The target is the bAvd-like domain-containing protein from Candidatus Kaiserbacteria, and the binder is a nanobody. Residues are numbered sequentially along each chain.

Target: MRPSDGFDLPIFHSAYQLLLSVHARTGKFPKQDRYTIGERLQVLAMDFLGFIIRANAVRGDGRRELLSEASVTLDLFKVMLRLANDTKALPEKGYLDLANQSREIGRQLGGWIKST

Starting nanobody, the first baseline: QVQLVESGGGLVQAGGSLRLSCAASGATSGLVLMTWFRQAPGKEREFVAAVLKLLDFKTYLPSVKGRFTISRDNAKNTVYLQMSSLKPEDTAVYYCGGKTFLSDDPPDSADYWGQGTQVTVSS

Structure prediction before any mutation:
Amino acid sequence: MRPSDGFDLPIFHSAYQLLLSVHARTGKFPKQDRYTIGERLQVLAMDFLGFIIRANAVRGDGRRELLSEASVTLDLFKVMLRLANDTKALPEKGYLDLANQSREIGRQLGGWIKST
Amino acid sequence: QVQLVESGGGLVQAGGSLRLSCAASGATSGLVLMTWFRQAPGKEREFVAAVLKLLDFKTYLPSVKGRFTISRDNAKNTVYLQMSSLKPEDTAVYYCGGKTFLSDDPPDSADYWGQGTQVTVSS
Repeated sequence: MRPSDGFDLPIFHSAYQLLLSVHARTGKFPKQDRYTIGERLQVLAMDFLGFIIRANAVRGDGRRELLSEASVTLDLFKVMLRLANDTKALPEKGYLDLANQSREIGRQLGGWIKST
Repeated sequence: QVQLVESGGGLVQAGGSLRLSCAASGATSGLVLMTWFRQAPGKEREFVAAVLKLLDFKTYLPSVKGRFTISRDNAKNTVYLQMSSLKPEDTAVYYCGGKTFLSDDPPDSADYWGQGTQVTVSS
């Protein structure tokens, strides 16, 4: 994908890659964090992907609502990422990777919202 | 080249159940998302449910959540839509869509489409 341009990445692909990355990294969390913080991160990434899939299939005000829900979900995801790193469930390298993916997705989402 | 074939549609009484199947053939290894859509006469095509091929992920149109279940059998390259508590408003042609990462053009809800199968729910 080409997230650096901001013009050309299908947000579906980015959301899918984020979910894969979250799945892989939360599987490495300490046991006490896997079914709490880890599960919440997975649910948020899944919810985000779901809003993107549905938004792609809808026009007009329905799409705008779904994209707004996607935006809120992404914001909550970023907060939970910080929490996962602050509590040491997610090492710094994994945090930076997921944070970078989230930032790129945020730019794509902002562009999509603006053009809708 | 991917071909998608829907089956399992028909006429059913309100409150009844049907199971739709979408069999994929051809170069299916590139499929990442399978989606059910529906279109009633005079209305726009509507998203119903989607499932990822590789992860346990499903998402639904809110009005069908709890009544419809999407599932997959990867060994058979087949996706199912189990429809329960059917209502007259569920009457539509149901389409299976498949999405890959190979599309470089603007995003589309599916890269491959089936021919559709009619579901009619009588009151």

Structures here are computer models, and every effect on binding is a computed estimate that no experiment has tested.

## Trial 1: L55Y and F101Y

The first trial carries two mutations, L55Y in CDR2 and F101Y in CDR3. Together they are predicted to make the nanobody bind much worse, so the baseline stays as it is.

In the baseline, L55 nestles against L19, L20 and H23 of the target, while F101 lies against the target's F12, H13 and Y16. With both tyrosines in place, the model no longer settles on a trustworthy placement of the nanobody, so there are no new contacts to interpret. One plausible reason is that each tyrosine brings a polar hydroxyl to a largely greasy surface. The trial can't say which of the two does the damage.

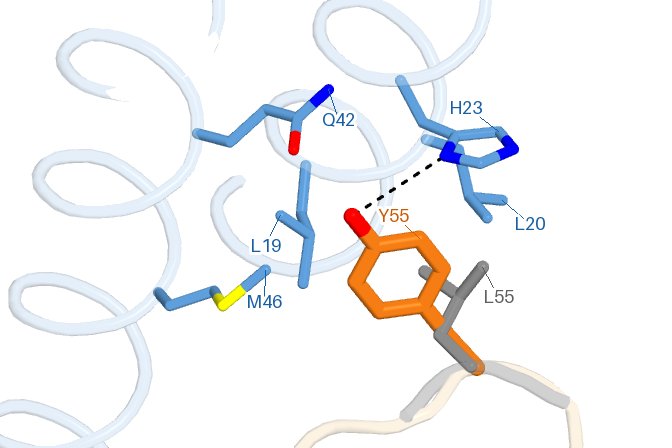
Close-up of L55Y, with the old side chain in gray, the new one in orange and target residues L19, L20, H23, Q42 and M46 in blue. These views use one predicted model apiece and draw its polar contacts as dashes; some don't hold up in repeat predictions, and the text doesn't count them.

## Trial 2: K99G, F101L and P107G

Three CDR3 mutations come together here: K99G, F101L and P107G. The combination is expected to reduce affinity sharply, and the baseline is kept.

Before the change, K99 rests on the target's F12, F101 covers F12, H13 and Y16, and P107 only grazes P10 and N56. Afterwards the model has no reliable placement for the complex. Glycine has no side chain, so K99G must give up the lysine's contact with F12, which may contribute. F101L still offers a hydrophobic group, only a smaller one without the ring. With three mutations at once, the blame can't yet be assigned.

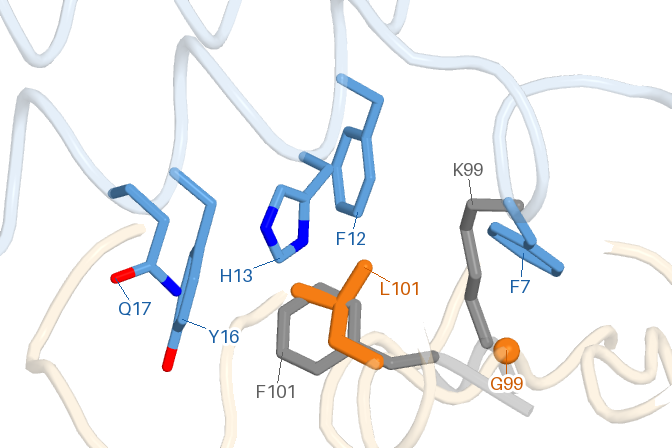
Close-up of F101L and K99G, with target residues F7, F12, H13, Y16 and Q17.

## Trial 3: L55I, D56P and F57Y

This trial changes three neighbors in CDR2: L55I, D56P and F57Y. The set is predicted to bind worse, a plain loss rather than a collapse, and the baseline does not move.

Here the model does hold a pose, so we can compare contacts. I55 keeps L19 and L20 of the target but loses H23. P56 loses the faint touch that D56 had on M46. F57 sits against M46, L49, G50 and I53; as tyrosine it keeps only M46 and G50, though its side chain gains a hydrogen bond to the backbone of M46. V32, in CDR1, also picks up Y16. The likely reading is that the new hydrogen bond doesn't repay the lost hydrophobic contact, but the three mutations are not separated.

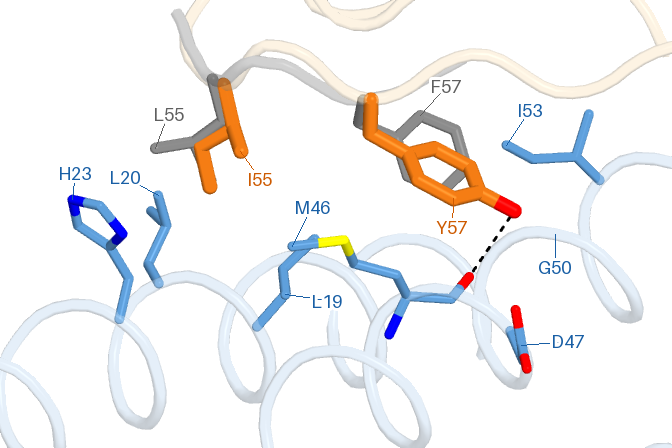
Close-up of F57Y and L55I, with target residues L19, L20, H23, M46, D47, G50 and I53.

## Trial 4: L33D, L52I and F57Y

The mutations are L33D in CDR1, with L52I and F57Y in CDR2. This trio is predicted to be strongly harmful, and the baseline remains in place.

In the baseline, L33 lies against the target's F12 and I53, L52 against Y16, and F57 against M46, L49, G50 and I53. None of these contacts can be read in the variant, because the model finds no dependable pose. L33D is a natural suspect: it puts a negative charge where a leucine was meeting two hydrophobic residues. L52I is much milder, exchanging one hydrophobic side chain for another of the same size. F57Y appears in trial 3 too, where the pose survives, but in different company.

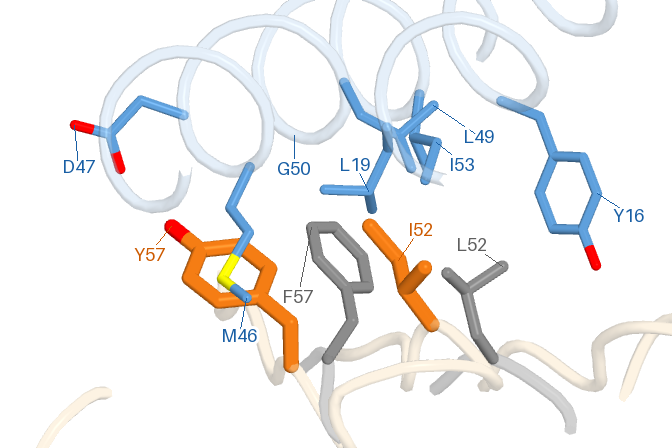
Close-up of F57Y and L52I, with the variant laid onto the earlier design's pose and target residues Y16, L19, M46, D47, L49, G50 and I53.

## Trial 5: L52H and L55F

Two CDR2 leucines change, L52H and L55F. The pair is expected to lower affinity by a large margin, so neither mutation is carried forward.

L52 sits on the target's Y16, and L55 on L19, L20 and H23. Once both are replaced, the modelled complex loses any convincing arrangement. L52H swaps a greasy side chain for a polar one, while L55F stays hydrophobic but adds bulk. Trials 1 and 3 also replace L55, with tyrosine and isoleucine, and neither helps; perhaps this spot suits leucine's particular size and shape. That remains a guess, since L55 has never been changed alone.

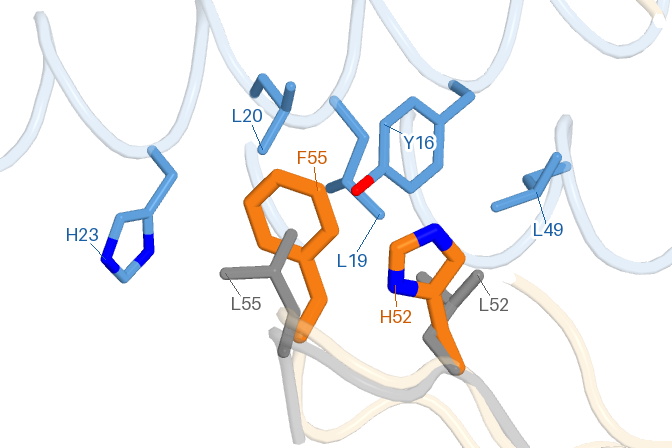
Close-up of L55F and L52H, with the variant laid onto the earlier design's pose and target residues Y16, L19, L20, H23 and L49.

## Trial 6: F101L and P107G

Two mutations from trial 2 return, F101L and P107G, this time with K99 left alone. The pair is predicted to bind better, and it becomes the new baseline.

L101 keeps all three of the target residues that F101 held: F12, H13 and Y16. G107 still makes only marginal contact, now with N56 and R63 instead of P10 and N56. V32 gains Y16. A smaller hydrophobic side chain evidently can serve at 101 in the model, though the gain belongs to the pair.

The comparison with trial 2 is the real lesson. The only difference is K99G, so in that setting the loss of the lysine accounts for the predicted collapse.

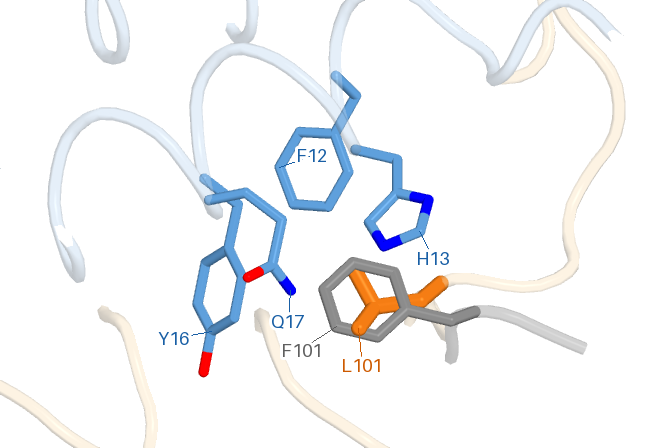
Close-up of F101L, with target residues F12, H13, Y16 and Q17.

## Trial 7: T59V and L101F

Now T59V, in CDR2, is paired with L101F, which restores the original phenylalanine. This is predicted to be harmless, leaving binding about level, and the baseline is unchanged.

T59 touches the target's G50. V59 keeps that contact and adds I53 and R54, as a more hydrophobic side chain might. F101 covers the same F12, H13 and Y16 as L101 does, while V32 loses Y16. Leucine and phenylalanine therefore look nearly interchangeable at 101, unless T59V is hiding a small cost. That also cautions us against crediting F101L alone for the gain in trial 6.

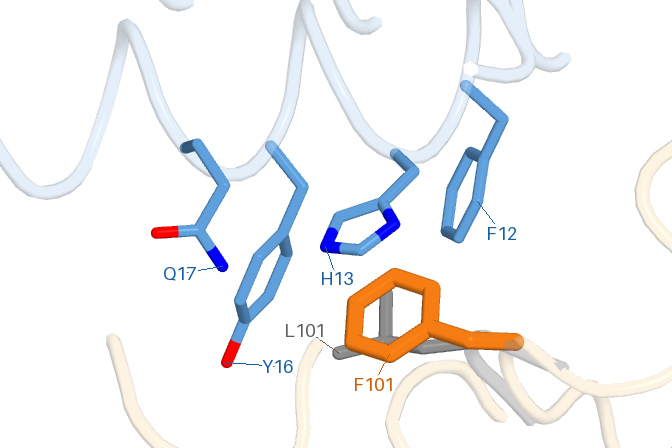
Close-up of L101F, with target residues F12, H13, Y16 and Q17.

## Trial 8: L101D and S109T

Both mutations are in CDR3: L101D and S109T. They are predicted to be very harmful together, and the baseline stands.

L101 loses its hold on F12, H13 and Y16, and D101 finds no lasting partner on the target. S109 had been sitting on A57; T109 merely brushes N56. The whole pose shifts as well. V32 lets go of F12 and Y16, and L55 of L19, while L54 gains L19 and L102 gains Y16. The probable cause is the charged aspartate, which is poorly suited to a patch that accepts leucine or phenylalanine, although S109T may add to the loss.

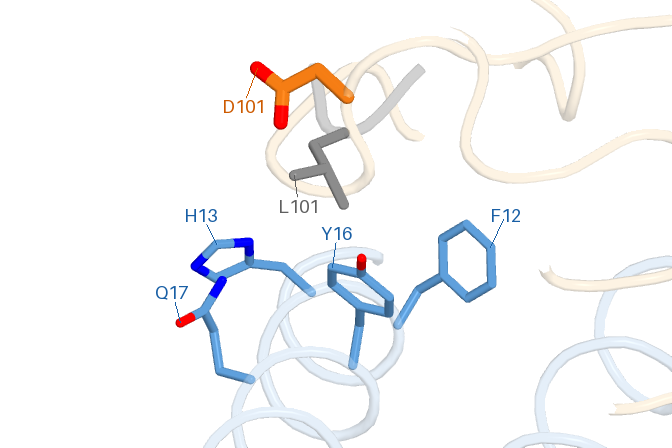
Close-up of L101D, with target residues F12, H13, Y16 and Q17.

## Trial 9: S103G, D104K and D105S

Three adjacent CDR3 residues change: S103G, D104K and D105S. The trio is expected to enhance affinity, and all three mutations join the baseline.

The contacts give little help in explaining this. S103, D104 and D105 each made only a slight touch on the target, at P10, R2 and L9 respectively, and their replacements make no steady contact at all. The one gain is next door, where L102 now meets H13. The changes also remove two negative charges and add a positive one, but nothing in the contacts shows that charge is the reason. We can't tell which mutation matters.

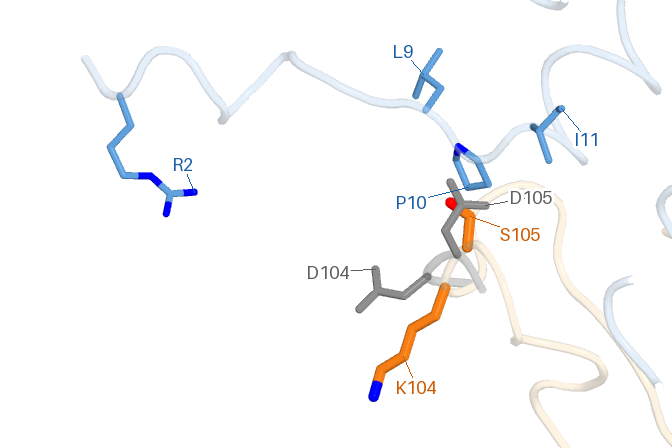
Close-up of D105S and D104K, with target residues R2, L9, P10 and I11.

## Trial 10: K58T, K99F and D108G

This trial combines K58T in CDR2 with K99F and D108G in CDR3. It is predicted to bind far worse, and the baseline holds.

K58 has no steady contact with the target, K99 rests on F12, and D108 only skims N56. The variant has no pose worth trusting. K99F might have looked attractive, one aromatic ring meeting another, but it gives up lysine's long, flexible, charged chain. Trial 2 already shows a heavy predicted cost for losing that lysine to glycine. Here K58T and D108G cloud the picture.

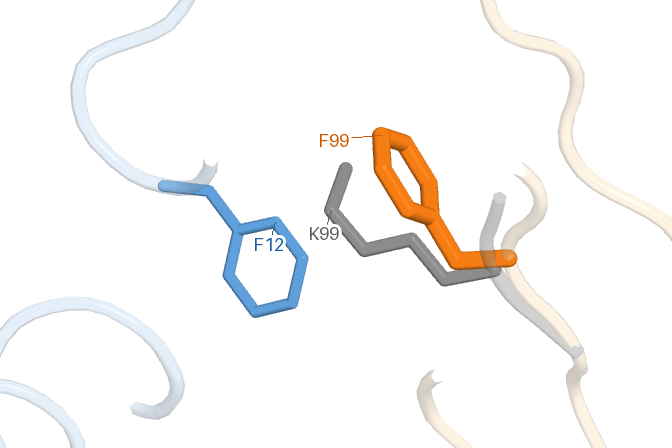
Close-up of K99F, with the variant laid onto the earlier design's pose and target residue F12.

## Trial 11: V32I, G107F and D108W

The mutations are V32I in CDR1, and G107F and D108W in CDR3. The outcome is a large predicted loss of affinity, and the baseline is retained.

V32 lies against the target's F12 and Y16, while G107 and D108 both make only light contact with N56. The model cannot place the variant with any assurance. V32I is a small hydrophobic enlargement; the other two put large aromatic rings side by side where contact was slight. Crowding from those rings is a reasonable suspicion, but no variant isolates it.

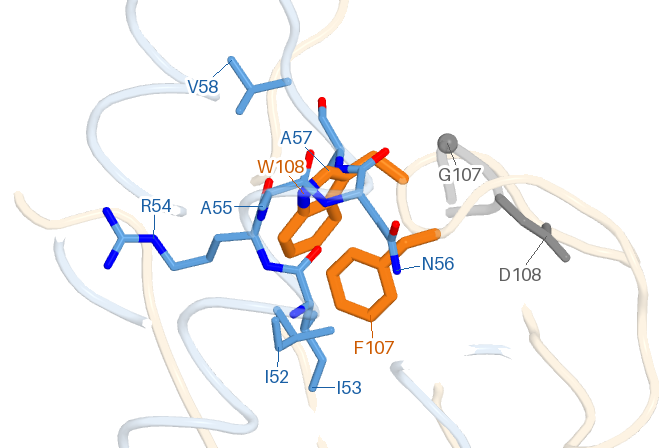
Close-up of G107F and D108W, with the variant laid onto the earlier design's pose and target residues I52, I53, R54, A55, N56, A57 and V58.

## Trial 12: L52D, G103L and D108Y

Here L52D in CDR2 joins G103L and D108Y in CDR3. The combination is predicted to be severely harmful, so the baseline carries on unaltered.

L52 meets Y16 on the target, G103 has no steady contact, and D108 grazes N56. No reliable pose emerges for the variant. The simplest inference is that a charged aspartate is a poor replacement for a leucine that packs against an aromatic residue. Still, G103L and D108Y both add bulk to CDR3, and either could share the blame.

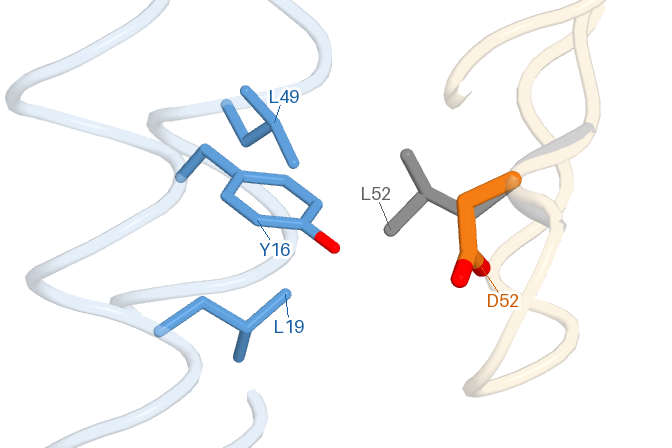
Close-up of L52D, with the variant laid onto the earlier design's pose and target residues Y16, L19 and L49.

## Trial 13: F57W, T59V and D108N

F57W and T59V, both in CDR2, are tried with D108N in CDR3. This set is predicted to bind much worse, and the baseline stays put.

What is striking is how little the contacts change. W57 still reaches M46, L49, G50 and I53, V59 still sits on G50, and N108 still only brushes N56. Elsewhere, L101 loses F12, and contact with A57 passes from F47 to F37, both framework residues. These shifts don't clearly account for so large a drop. Tryptophan's extra bulk may strain the fit, but that is conjecture. T59V is level with the baseline in trial 7, though with a different partner.

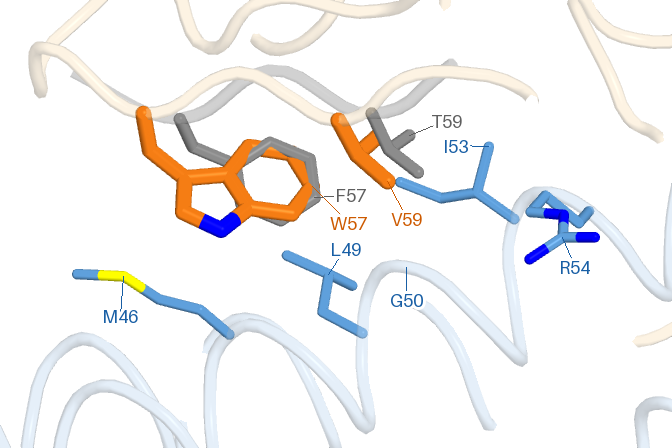
Close-up of F57W and T59V, with target residues M46, L49, G50, I53 and R54.

## Trial 14: F57L and D108G

F57L in CDR2 is paired with D108G in CDR3. Affinity is expected to fall, plainly but not drastically, and the baseline is not replaced.

L57 keeps M46 but loses L49, G50 and I53, which fits a smaller side chain without a ring. G108 gains a hydrogen bond from its own backbone to N56. The pose also shifts: L52 picks up L19 and M46, L55 loses L19, L102 loses H13, and A57 again passes from F47 to F37. The new contacts don't appear to make up for the lost ones.

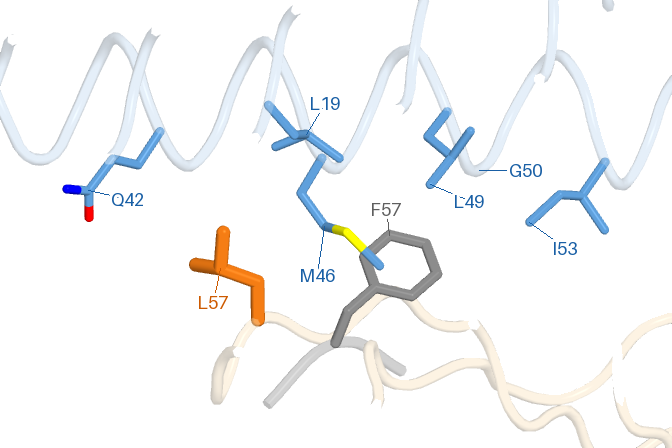
Close-up of F57L, with target residues L19, Q42, M46, L49, G50 and I53.

## Trial 15: K58T and K99F

K58T and K99F come back from trial 10, now without D108G. They are again predicted to be very harmful, and the baseline survives.

K99 loses its readable contact with F12, K58 had no steady contact to lose, and the model gives no dependable pose. This narrows trial 10: D108G isn't needed for the predicted collapse. The two remaining mutations are still tied together, and each removes a positive charge.

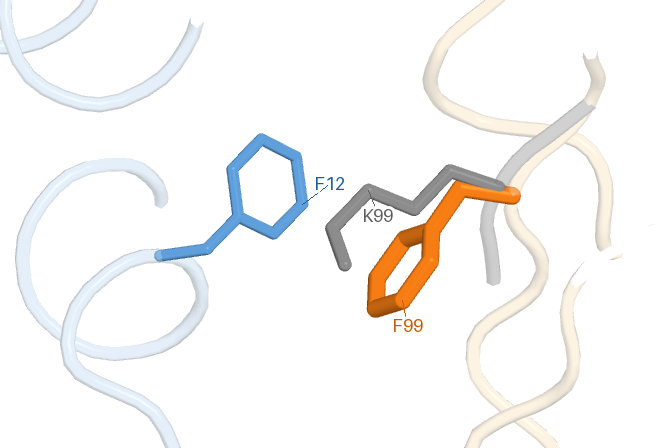
Close-up of K99F, with the variant laid onto the earlier design's pose and target residue F12.

## Trial 16: F57L and K58T

Neighbors in CDR2 change together, F57L and K58T. The pair is predicted to bind far worse, so the baseline is kept.

F57's contacts with M46, L49, G50 and I53 can no longer be read, as the pose is unreliable. In trial 14, F57L with D108G keeps a pose and loses less. That casts suspicion on K58T, yet K58 has no steady target contact that would explain such an effect.

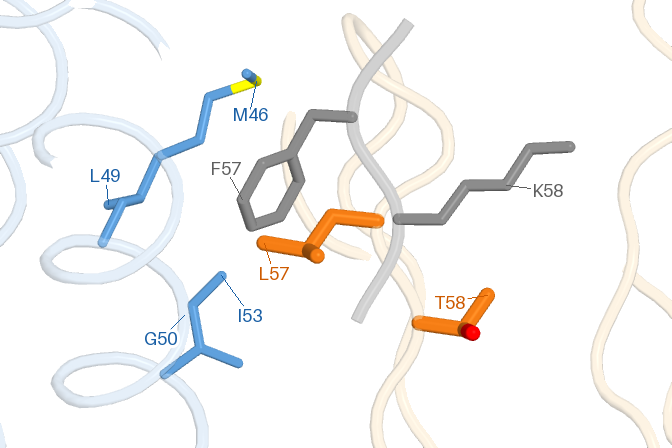
Close-up of F57L and K58T, with target residues M46, L49, G50 and I53.

## The final design

The overall best is the baseline set in trial 9. It carries F101L, P107G, S103G, D104K and D105S, and is predicted to bind far better than the starting nanobody.

Final nanobody: QVQLVESGGGLVQAGGSLRLSCAASGATSGLVLMTWFRQAPGKEREFVAAVLKLLDFKTYLPSVKGRFTISRDNAKNTVYLQMSSLKPEDTAVYYCGGKTLLGKSPGDSADYWGQGTQVTVSS

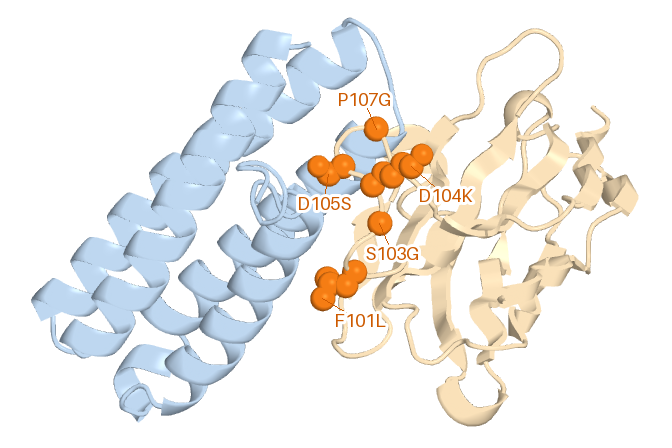
The whole final complex, with the target in pale blue, the nanobody in pale orange and the side chains that differ from the start as orange spheres.

## What this target wants from a binder

The predictions favor a hydrophobic nanobody surface against the target's helices. Position 101 wants leucine or phenylalanine over F12, H13 and Y16; aspartate there comes with a large predicted loss. Positions 33 and 52 are best left as leucine, and charge is best avoided at both, though those mutations were never tested alone. Leucine is also the safest choice at 55, where tyrosine, isoleucine and phenylalanine all appear in losing combinations.

Position 57 favors phenylalanine, which reaches M46, L49, G50 and I53. Tyrosine, tryptophan and leucine all come with predicted losses, always alongside other mutations. K99, resting on F12, has the clearest support: in the starting design, adding K99G turns a helpful pair into a harmful trio. K58 also deserves to stay, since all three trials with K58T do badly, although its contacts don't say why.

There is more freedom at the edge. Position 59 seems to tolerate valine, and the stretch from 103 to 105 accepts glycine, lysine and serine with a predicted gain. Glycine is acceptable at 107, while large aromatics at 107 and 108 are best avoided until they are tested singly.